# Tuning a nanobody against an Actinoplanes DUF6883 protein

The target is a DUF6883 domain-containing protein from Actinoplanes: MDAAHDRVDEKFRTARADPTAGAGEGGAPVAVPAPPDFRDAEIDSNKITAYAMNPDHPVGKNKYRVIHSATGLEPGDAALVEQQIRDGIAQGTPILAKPDEYGQRWGVNVPLTGPRGTIIVRTAWIVDVGSTTPRLVTISFPKE

The starting nanobody, numbered sequentially rather than by an antibody scheme, is: EVQLVESGGGLVQAGGSLRLSCVASGITISGNFMAWYRQPPGNERDWVATIVNRQTFYADSVKGRFTVSRDNAKNTLYLQMNSLEPEDTATYYCWDDENKIWGQGTLVTVSS

The two are predicted to dock like this:
């Protein structure tokens, strides 16, 4: 269960959606889900404090090194990072990702800014089956 | 079999240069979040440099002297090391964050 929910990075690499695929008239077109409302998005602060901004996490430390190098943000800035994510998802464009048995997935690219500068991160979200509220799954970096 | 294999290490005089290679097999590394780490003798692994897509990031101690790059056609990550100092002596490891794998390492010894 937890592994399936936490593998968003792999799904984003392979789940790029084509938003024009469902644009036909007549017949039974493939419906493109409407983007969720991110104003009430759920953020578990541990995704930031215990992982992405944690220099001691065996995997998350690699994300921390990039964020810190680019921005100068420190582990003690986790609340600021969370606030910048909230600001960024309010302004960003949701990118449709491949759904799975747990729900519909989305990505939003968000700027994080600190004393050294700004980096664009990709925030990964899921709207669980039966829910309308996106919740943060992980923080990663956009792939081209 | 999935693996990363580093090469290009060796003995070099202070002020010299080396180019390390990390050849990936069983996976494609194009665009992957990848990093170089190094482990000085008797010490923990220290971060050296990271590449993701075309962006690069460096530890302060190597900035301006080391350059990380990737050749997608050769499925190879590189570390160009210039102006080497004795403090750069370490075993250098390649890390692929997408697949969560380390290489076996290549030893760099910088003599004074």
């Amino acid at each position: 269960m937890d592994a399936a929910h936490d593998r968003v990075d792999e799904k984003f690499r392979t789940a790029r959606a084509d938003p024009t695929a469902g644009a036909g008239e007549g017949g039974a077109p493939v419906a493109v889900p409407a983007p969720p409302d991110f104003r009430d998005a759920e953020i578990d602060s541990n995704k930031i404090t215990a992982y992405a901004m944690n220099p001691d996490h065996p995997v998350g430390k690699n994300k921390y090194r990039v964020i810190h190098s680019a921005t100068g943000l420190e582990p003690g800035d986790a609340a600021l990072v969370e606030q910048q994510i909230r600001d960024g998802i309010a302004q960003g464009t949701p990118i449709l990702a491949k759904p799975d048995e747990y729900g519909q997935r989305w990505g939003v690219n968000v700027p994080l800014t600190g004393p050294r500068g700004t980096i664009i991160v990709r925030t990964a979200w899921i709207v669980d089956v039966g829910s309308t509220t996106p919740r943060l799954v992980t923080i990663s970096f956009p792939k081209e | 079999e999935v693996q990363l294999v580093e090469s290009g290490g060796g003995l070099v005089q202070a002020g010299g240069s080396l180019r390390l290679s990390c050849v990936a097999s069983g996976i494609t590394i194009s665009g992957n979040f990848m990093a170089w780490y190094r482990q000085p003798p008797g010490n923990e692994r220290d971060w050296v440099a990271t590449i993701v897509n075309r962006q690069t990031f460096y530890a302060d101690s190597v900035k301006g002297r080391f350059t990380v790059s990737r050749d997608n056609a050769k499925n190879t990550l590189y570390l160009q090391m210039n102006s080497l100092e004795p403090e750069d002596t370490a075993t250098y490891y390649c890390w692929d964050d997408e697949n969560k794998i380390w290489g076996q390492g290549t030893l760099v010894t910088v003599s004074s």

Every structure and every effect on binding here comes from computation, not experiment.

## The CDR loops and the target's lysines

How does the F33L/R54S/E98D variant bind compared with the starting design? It is predicted to bind far more tightly and becomes the template, the best design so far and the base for further mutations. In CDR1, leucine keeps phenylalanine's contacts with target N62, V66 and F141 but leaves K63. Binder V52 now reaches target V66 and F141, perhaps because leucine makes room. In CDR2, S54 trades a salt bridge to target E144 for a hydrogen bond, while CDR3's D98 turns a glancing contact with target K143 into a salt bridge.

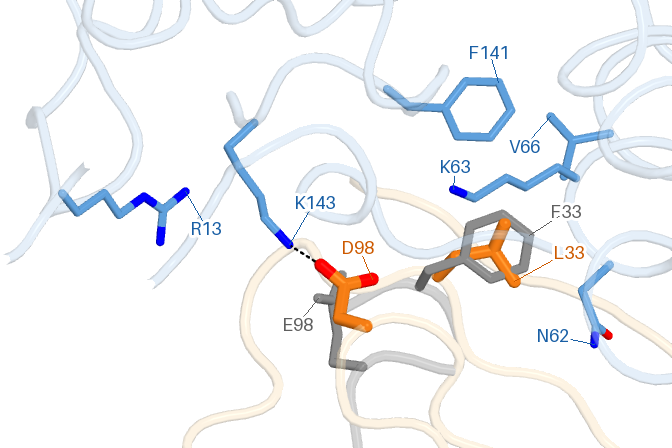
F33L and E98D, with old side chains gray, new ones orange, and target residues including N62, V66, F141 and K143 blue. In every panel, a dashed line is a polar contact in that particular model; a bond that most other predictions lack is treated as absent in the text.

What does L33F/D98E do to target engagement? It is predicted to weaken it greatly, so the template stays. E98 still pairs with target K143, but F33 returns to target K63 and binder V52 loses its new packing. That points to the ring as the likelier culprit.

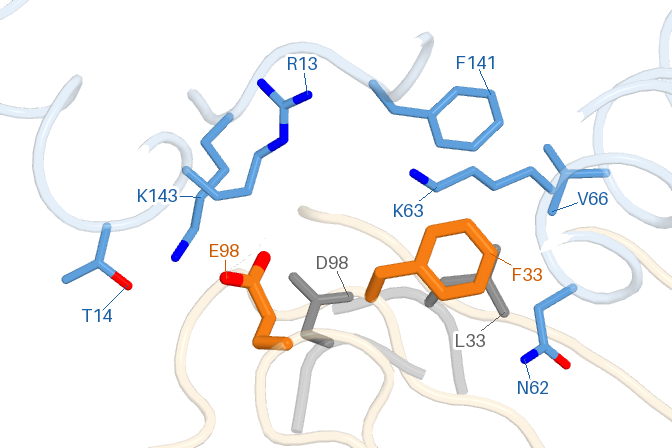
L33F and D98E near target K63, V66, F141 and K143.

What's the verdict on L33Q/S54I? Unfavorable: predicted binding is far weaker, and the nanobody cannot be placed reliably. Polar glutamine may poorly suit target V66 and F141, and isoleucine cannot supply serine's hydrogen bond to target E144.

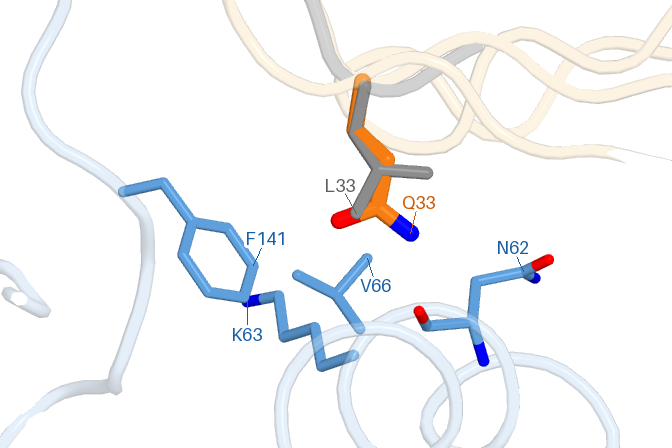
L33Q laid onto the template's pose, beside target N62, K63, V66 and F141.

How does D98E/K100E compare with the template? It binds more tightly in the model and is carried forward. Position 98 keeps its salt bridge to target K143, and position 100 still rests against target V59. Replacing the lysine removes a positive charge near target K63, which now pairs with binder D97. Relief of that repulsion plausibly explains the gain.

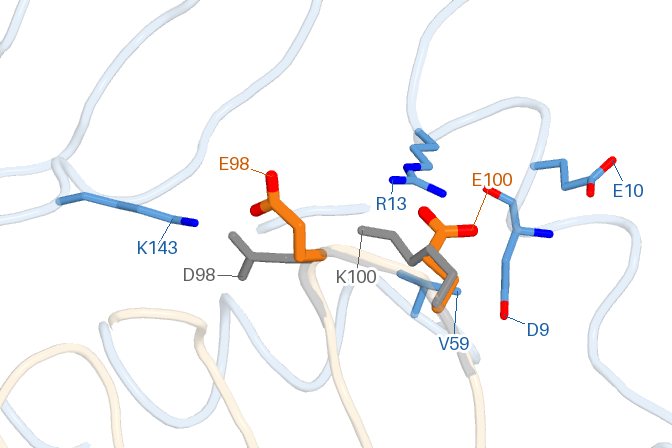
K100E and D98E near target V59 and K143, with the old binder laid onto the new pose.

What should we expect from N32Y/L33F? Probably much weaker engagement. Y32 keeps the hydrogen bond to target K143 and adds packing there, but F33 loses leucine's contact with target V66. The nanobody shifts, its Y37 moving from target K61 and N62 to V59. The larger side chains may disturb the fit more than a new salt bridge from binder D46 to target K61 can repay.

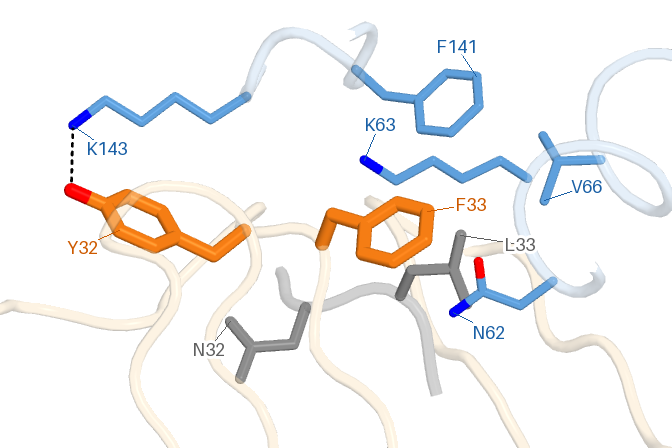
L33F and N32Y near target N62, V66, F141 and K143.

## CDR2 and the target's tail

Where does T50Y/N53R land? Predicted binding is far weaker, with no trustworthy pose. In the template, T50 only grazes target V66, while N53 hydrogen-bonds to the backbone of target P142 and E144. Tyrosine may crowd the interface, and arginine may be too long for those bonds.

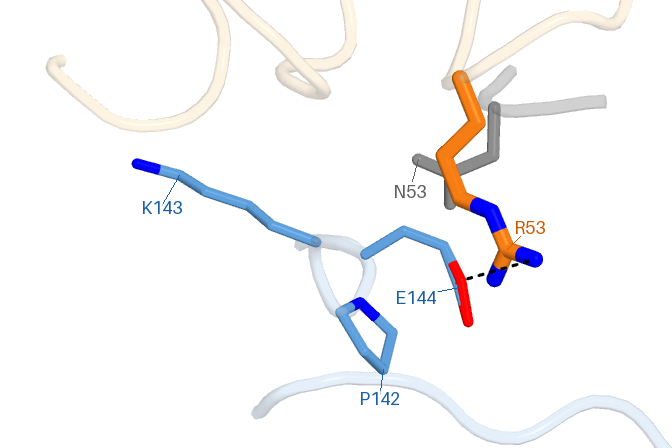
N53R beside target P142, K143 and E144.

How well does N53S/W95F bind? Far more weakly than the template, by prediction. Serine keeps the backbone bond to target E144 but loses the one to P142, along with asparagine's packing against the tail. In CDR3, F95 touches target N62 but no longer V59. Both replacements seem too small.

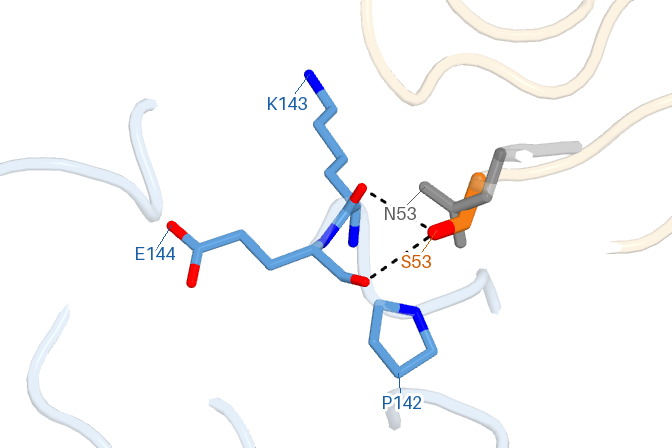
N53S beside target P142, K143 and E144.

## CDR3 and its neighboring loops

What follows from S54M/E98D/E100R? Engagement is expected to fall sharply. M54 loses serine's hydrogen bond to target E144, while position 98 keeps its salt bridge. R100 still meets target V59 but brings a positive charge near target R7. Binder D97 and W95 also lose target K63 and N62, respectively, consistent with repulsion unsettling CDR3.

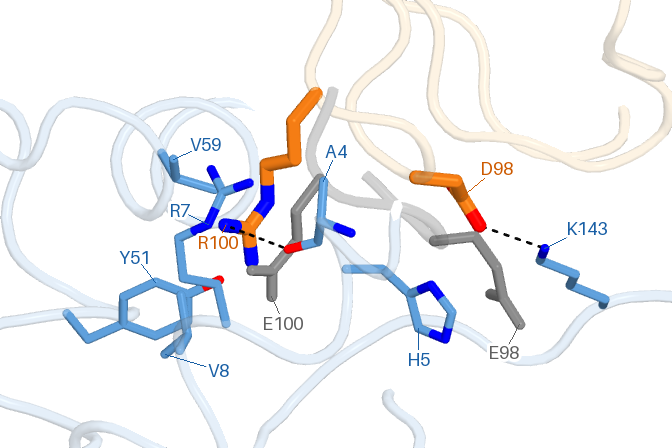
E100R and E98D near target R7, V59 and K143.

What's the verdict on N32S/S54A/N99D? Unfavorable, with weaker predicted binding. The nanobody adopts a different pose, without the hydrogen bonds from position 32 to target K143 and from 54 to target E144. Position 99 has no stable contact before or after, so the lost bonds are the readier explanation.

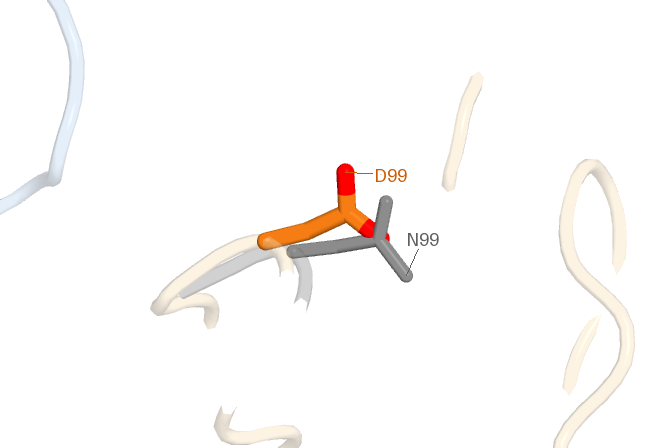
N99D, with the old binder laid onto the new pose and no target residue close enough to draw.

How does L33V/N53Y measure up to the template? It is modelled as binding far more weakly, and its placement is uncertain. Valine may fall short of leucine's reach toward target V66 and F141, while tyrosine lacks the amide that grips the tail's backbone.

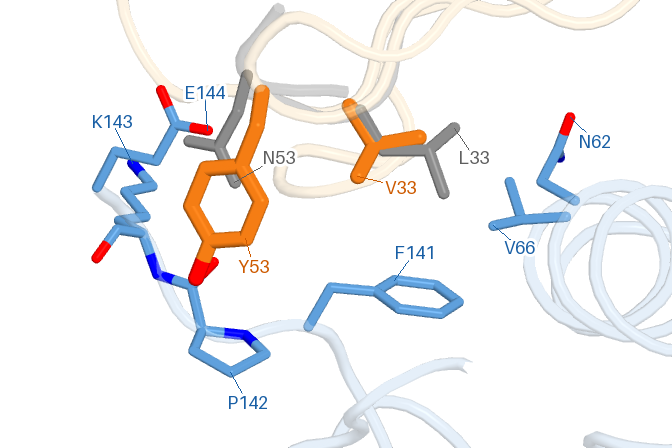
N53Y and L33V laid onto the template's pose, near target V66, F141, P142 and E144.

What does F57V/D97W mean for engagement? A large predicted loss, with no dependable pose to inspect. The mutations remove a ring lying against target V66, S69 and A70 and the acid paired with target K63. Either loss could matter.

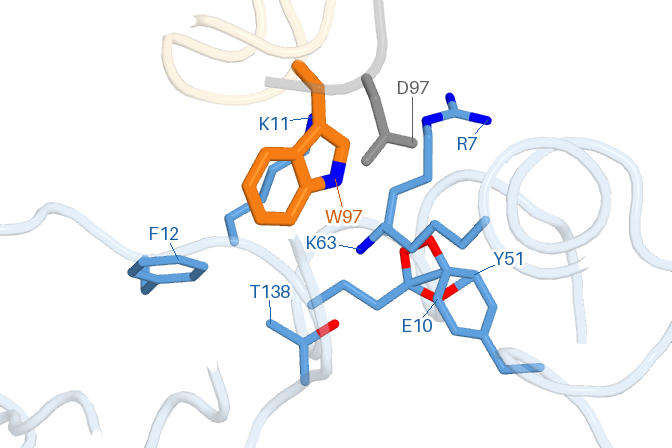
D97W amid target residues including R7, Y51 and K63.

How does N99S/E100D fare? Favorably: predicted binding improves, and this becomes the template. Position 99 still has no lasting partner. Where E100 leaned on target V59, the shorter D100 forms a salt bridge with target R7, a plausible source of the gain. The pose also shifts: binder L33 exchanges target V66 for K63, and binder Y37 gains a hydrogen bond to the backbone of target P58.

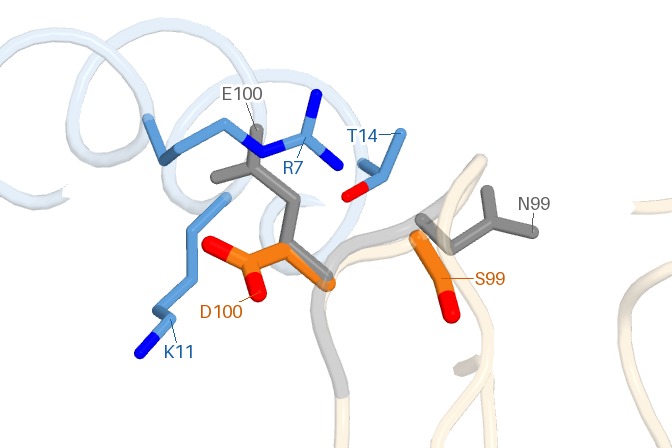
E100D and N99S near target R7, K11 and T14, with the old binder laid onto the new pose.

## Along the helix around target N62

How does F57Y/S99N bind compared with the template? About equally well in the prediction, so the template stays. Tyrosine keeps the ring's contacts with target R65 and V66, though not S69, and N99 merely brushes target G22. That asparagine can return here suggests, without proving it, that E100D drives the preceding gain.

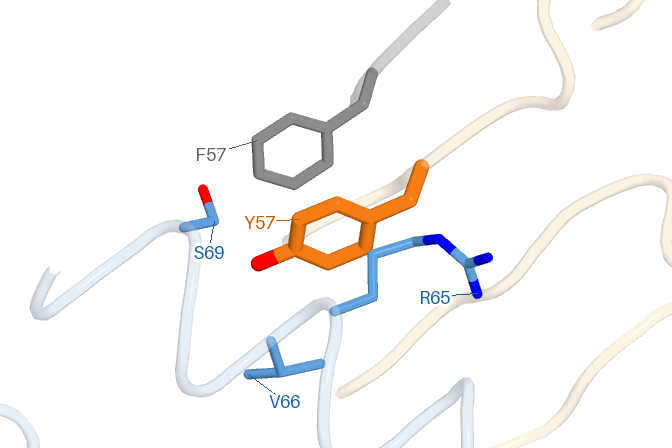
F57Y beside target R65, V66 and S69.

What is the consequence of L33Y/D100G? Probably much weaker engagement. Y33 adds hydrogen bonds to the backbone of target V59 and K63, but the nanobody shifts, and its Y37 and W47 lose their bonds to target N62. Glycine also gives up the salt bridge to target R7. The new bonds apparently cannot cover those losses.

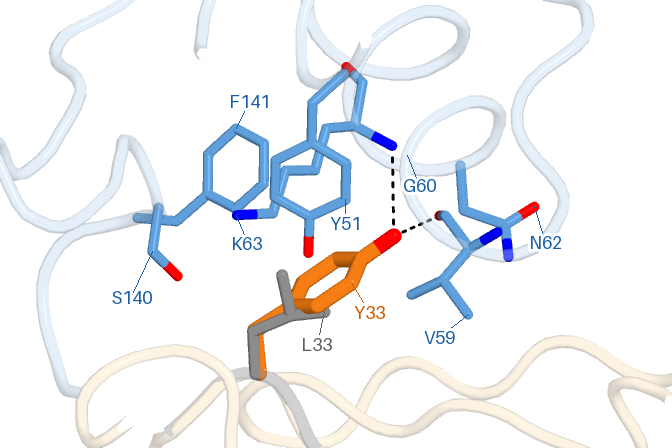
L33Y near target V59, N62, K63 and F141, with the old binder laid onto the new pose.

What's the call on T50D/N53I? Strongly unfavorable for predicted binding. In a shifted pose, D50 swaps threonine's hydrogen bond to target N62 for a salt bridge with R65, and binder W47 loses its bond to N62 too. I53 only skims the target's tail, its side chain unable to make asparagine's backbone bonds.

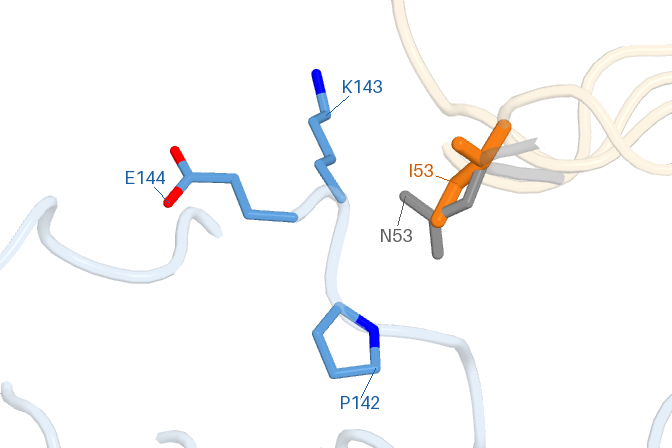
N53I beside target P142, K143 and E144.

How does N32F/L33V/T50N bind relative to the template? Far more weakly by computation, with no convincing pose. Phenylalanine cannot reproduce N32's hydrogen bond to target K143, valine shortens the side chain facing target F141, and asparagine may disturb threonine's fit with target N62. Their separate effects are unknown.

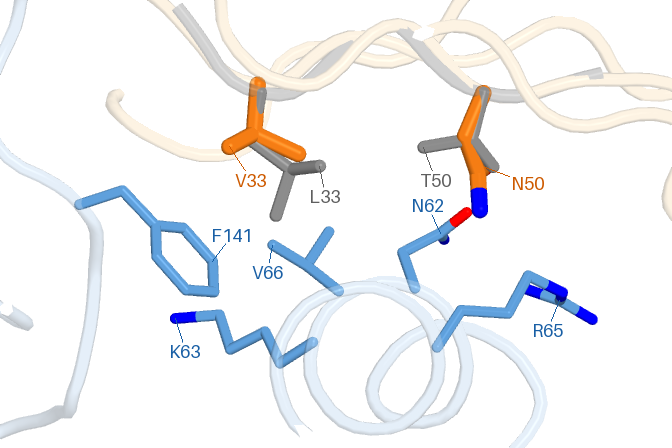
L33V and T50N laid onto the template's pose, near target N62, K63 and F141.

## The whole interface

The best design overall is the template produced by N99S/E100D. It carries F33L/R54S/N99S/K100D relative to the start and is predicted to bind far more tightly, with a confidently modelled interface.

Its sequence is: EVQLVESGGGLVQAGGSLRLSCVASGITISGNLMAWYRQPPGNERDWVATIVNSQTFYADSVKGRFTVSRDNAKNTLYLQMNSLEPEDTATYYCWDDESDIWGQGTLVTVSS

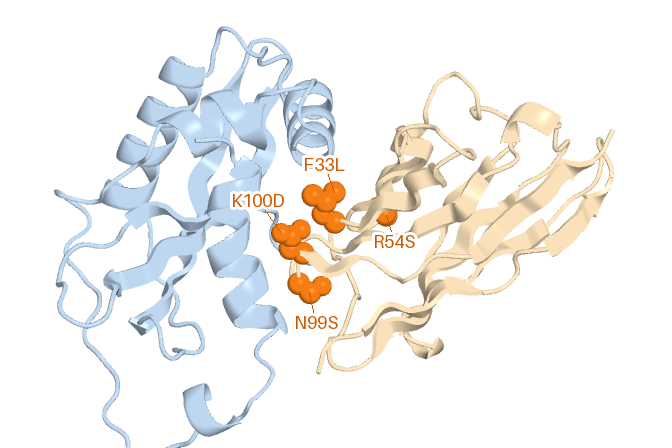
The final complex, with the target pale blue, the binder pale orange and side chains that differ from the start as orange spheres.

What does this target want from a binder? Every design changes several residues together, so each position's preference is an inference.

At the center, the predictions favor leucine at binder position 33, against target N62, K63 and F141, with binder V52 covering target V66 and F141. Binder Y37, W47 and T50 hydrogen-bond to target N62, and W95 spans target V59 and N62. An aromatic ring at 57, phenylalanine or tyrosine, lies along the helix.

At the target's tail, they favor compact polar side chains: binder N32 for target K143, and binder N53 for the backbone of P142 and E144. Serine is the retained choice at 54. In CDR3 they favor acids, with binder D97, E98 and D100 meeting target K63, K143 and R7, respectively. Either acid makes the bridge at 98.

The predictions argue against a positive charge at binder position 100, against aromatic, polar or shorter side chains at 33, and against replacing N32 or N53. They also caution against gaining a new contact at the cost of the hydrogen bonds around target N62.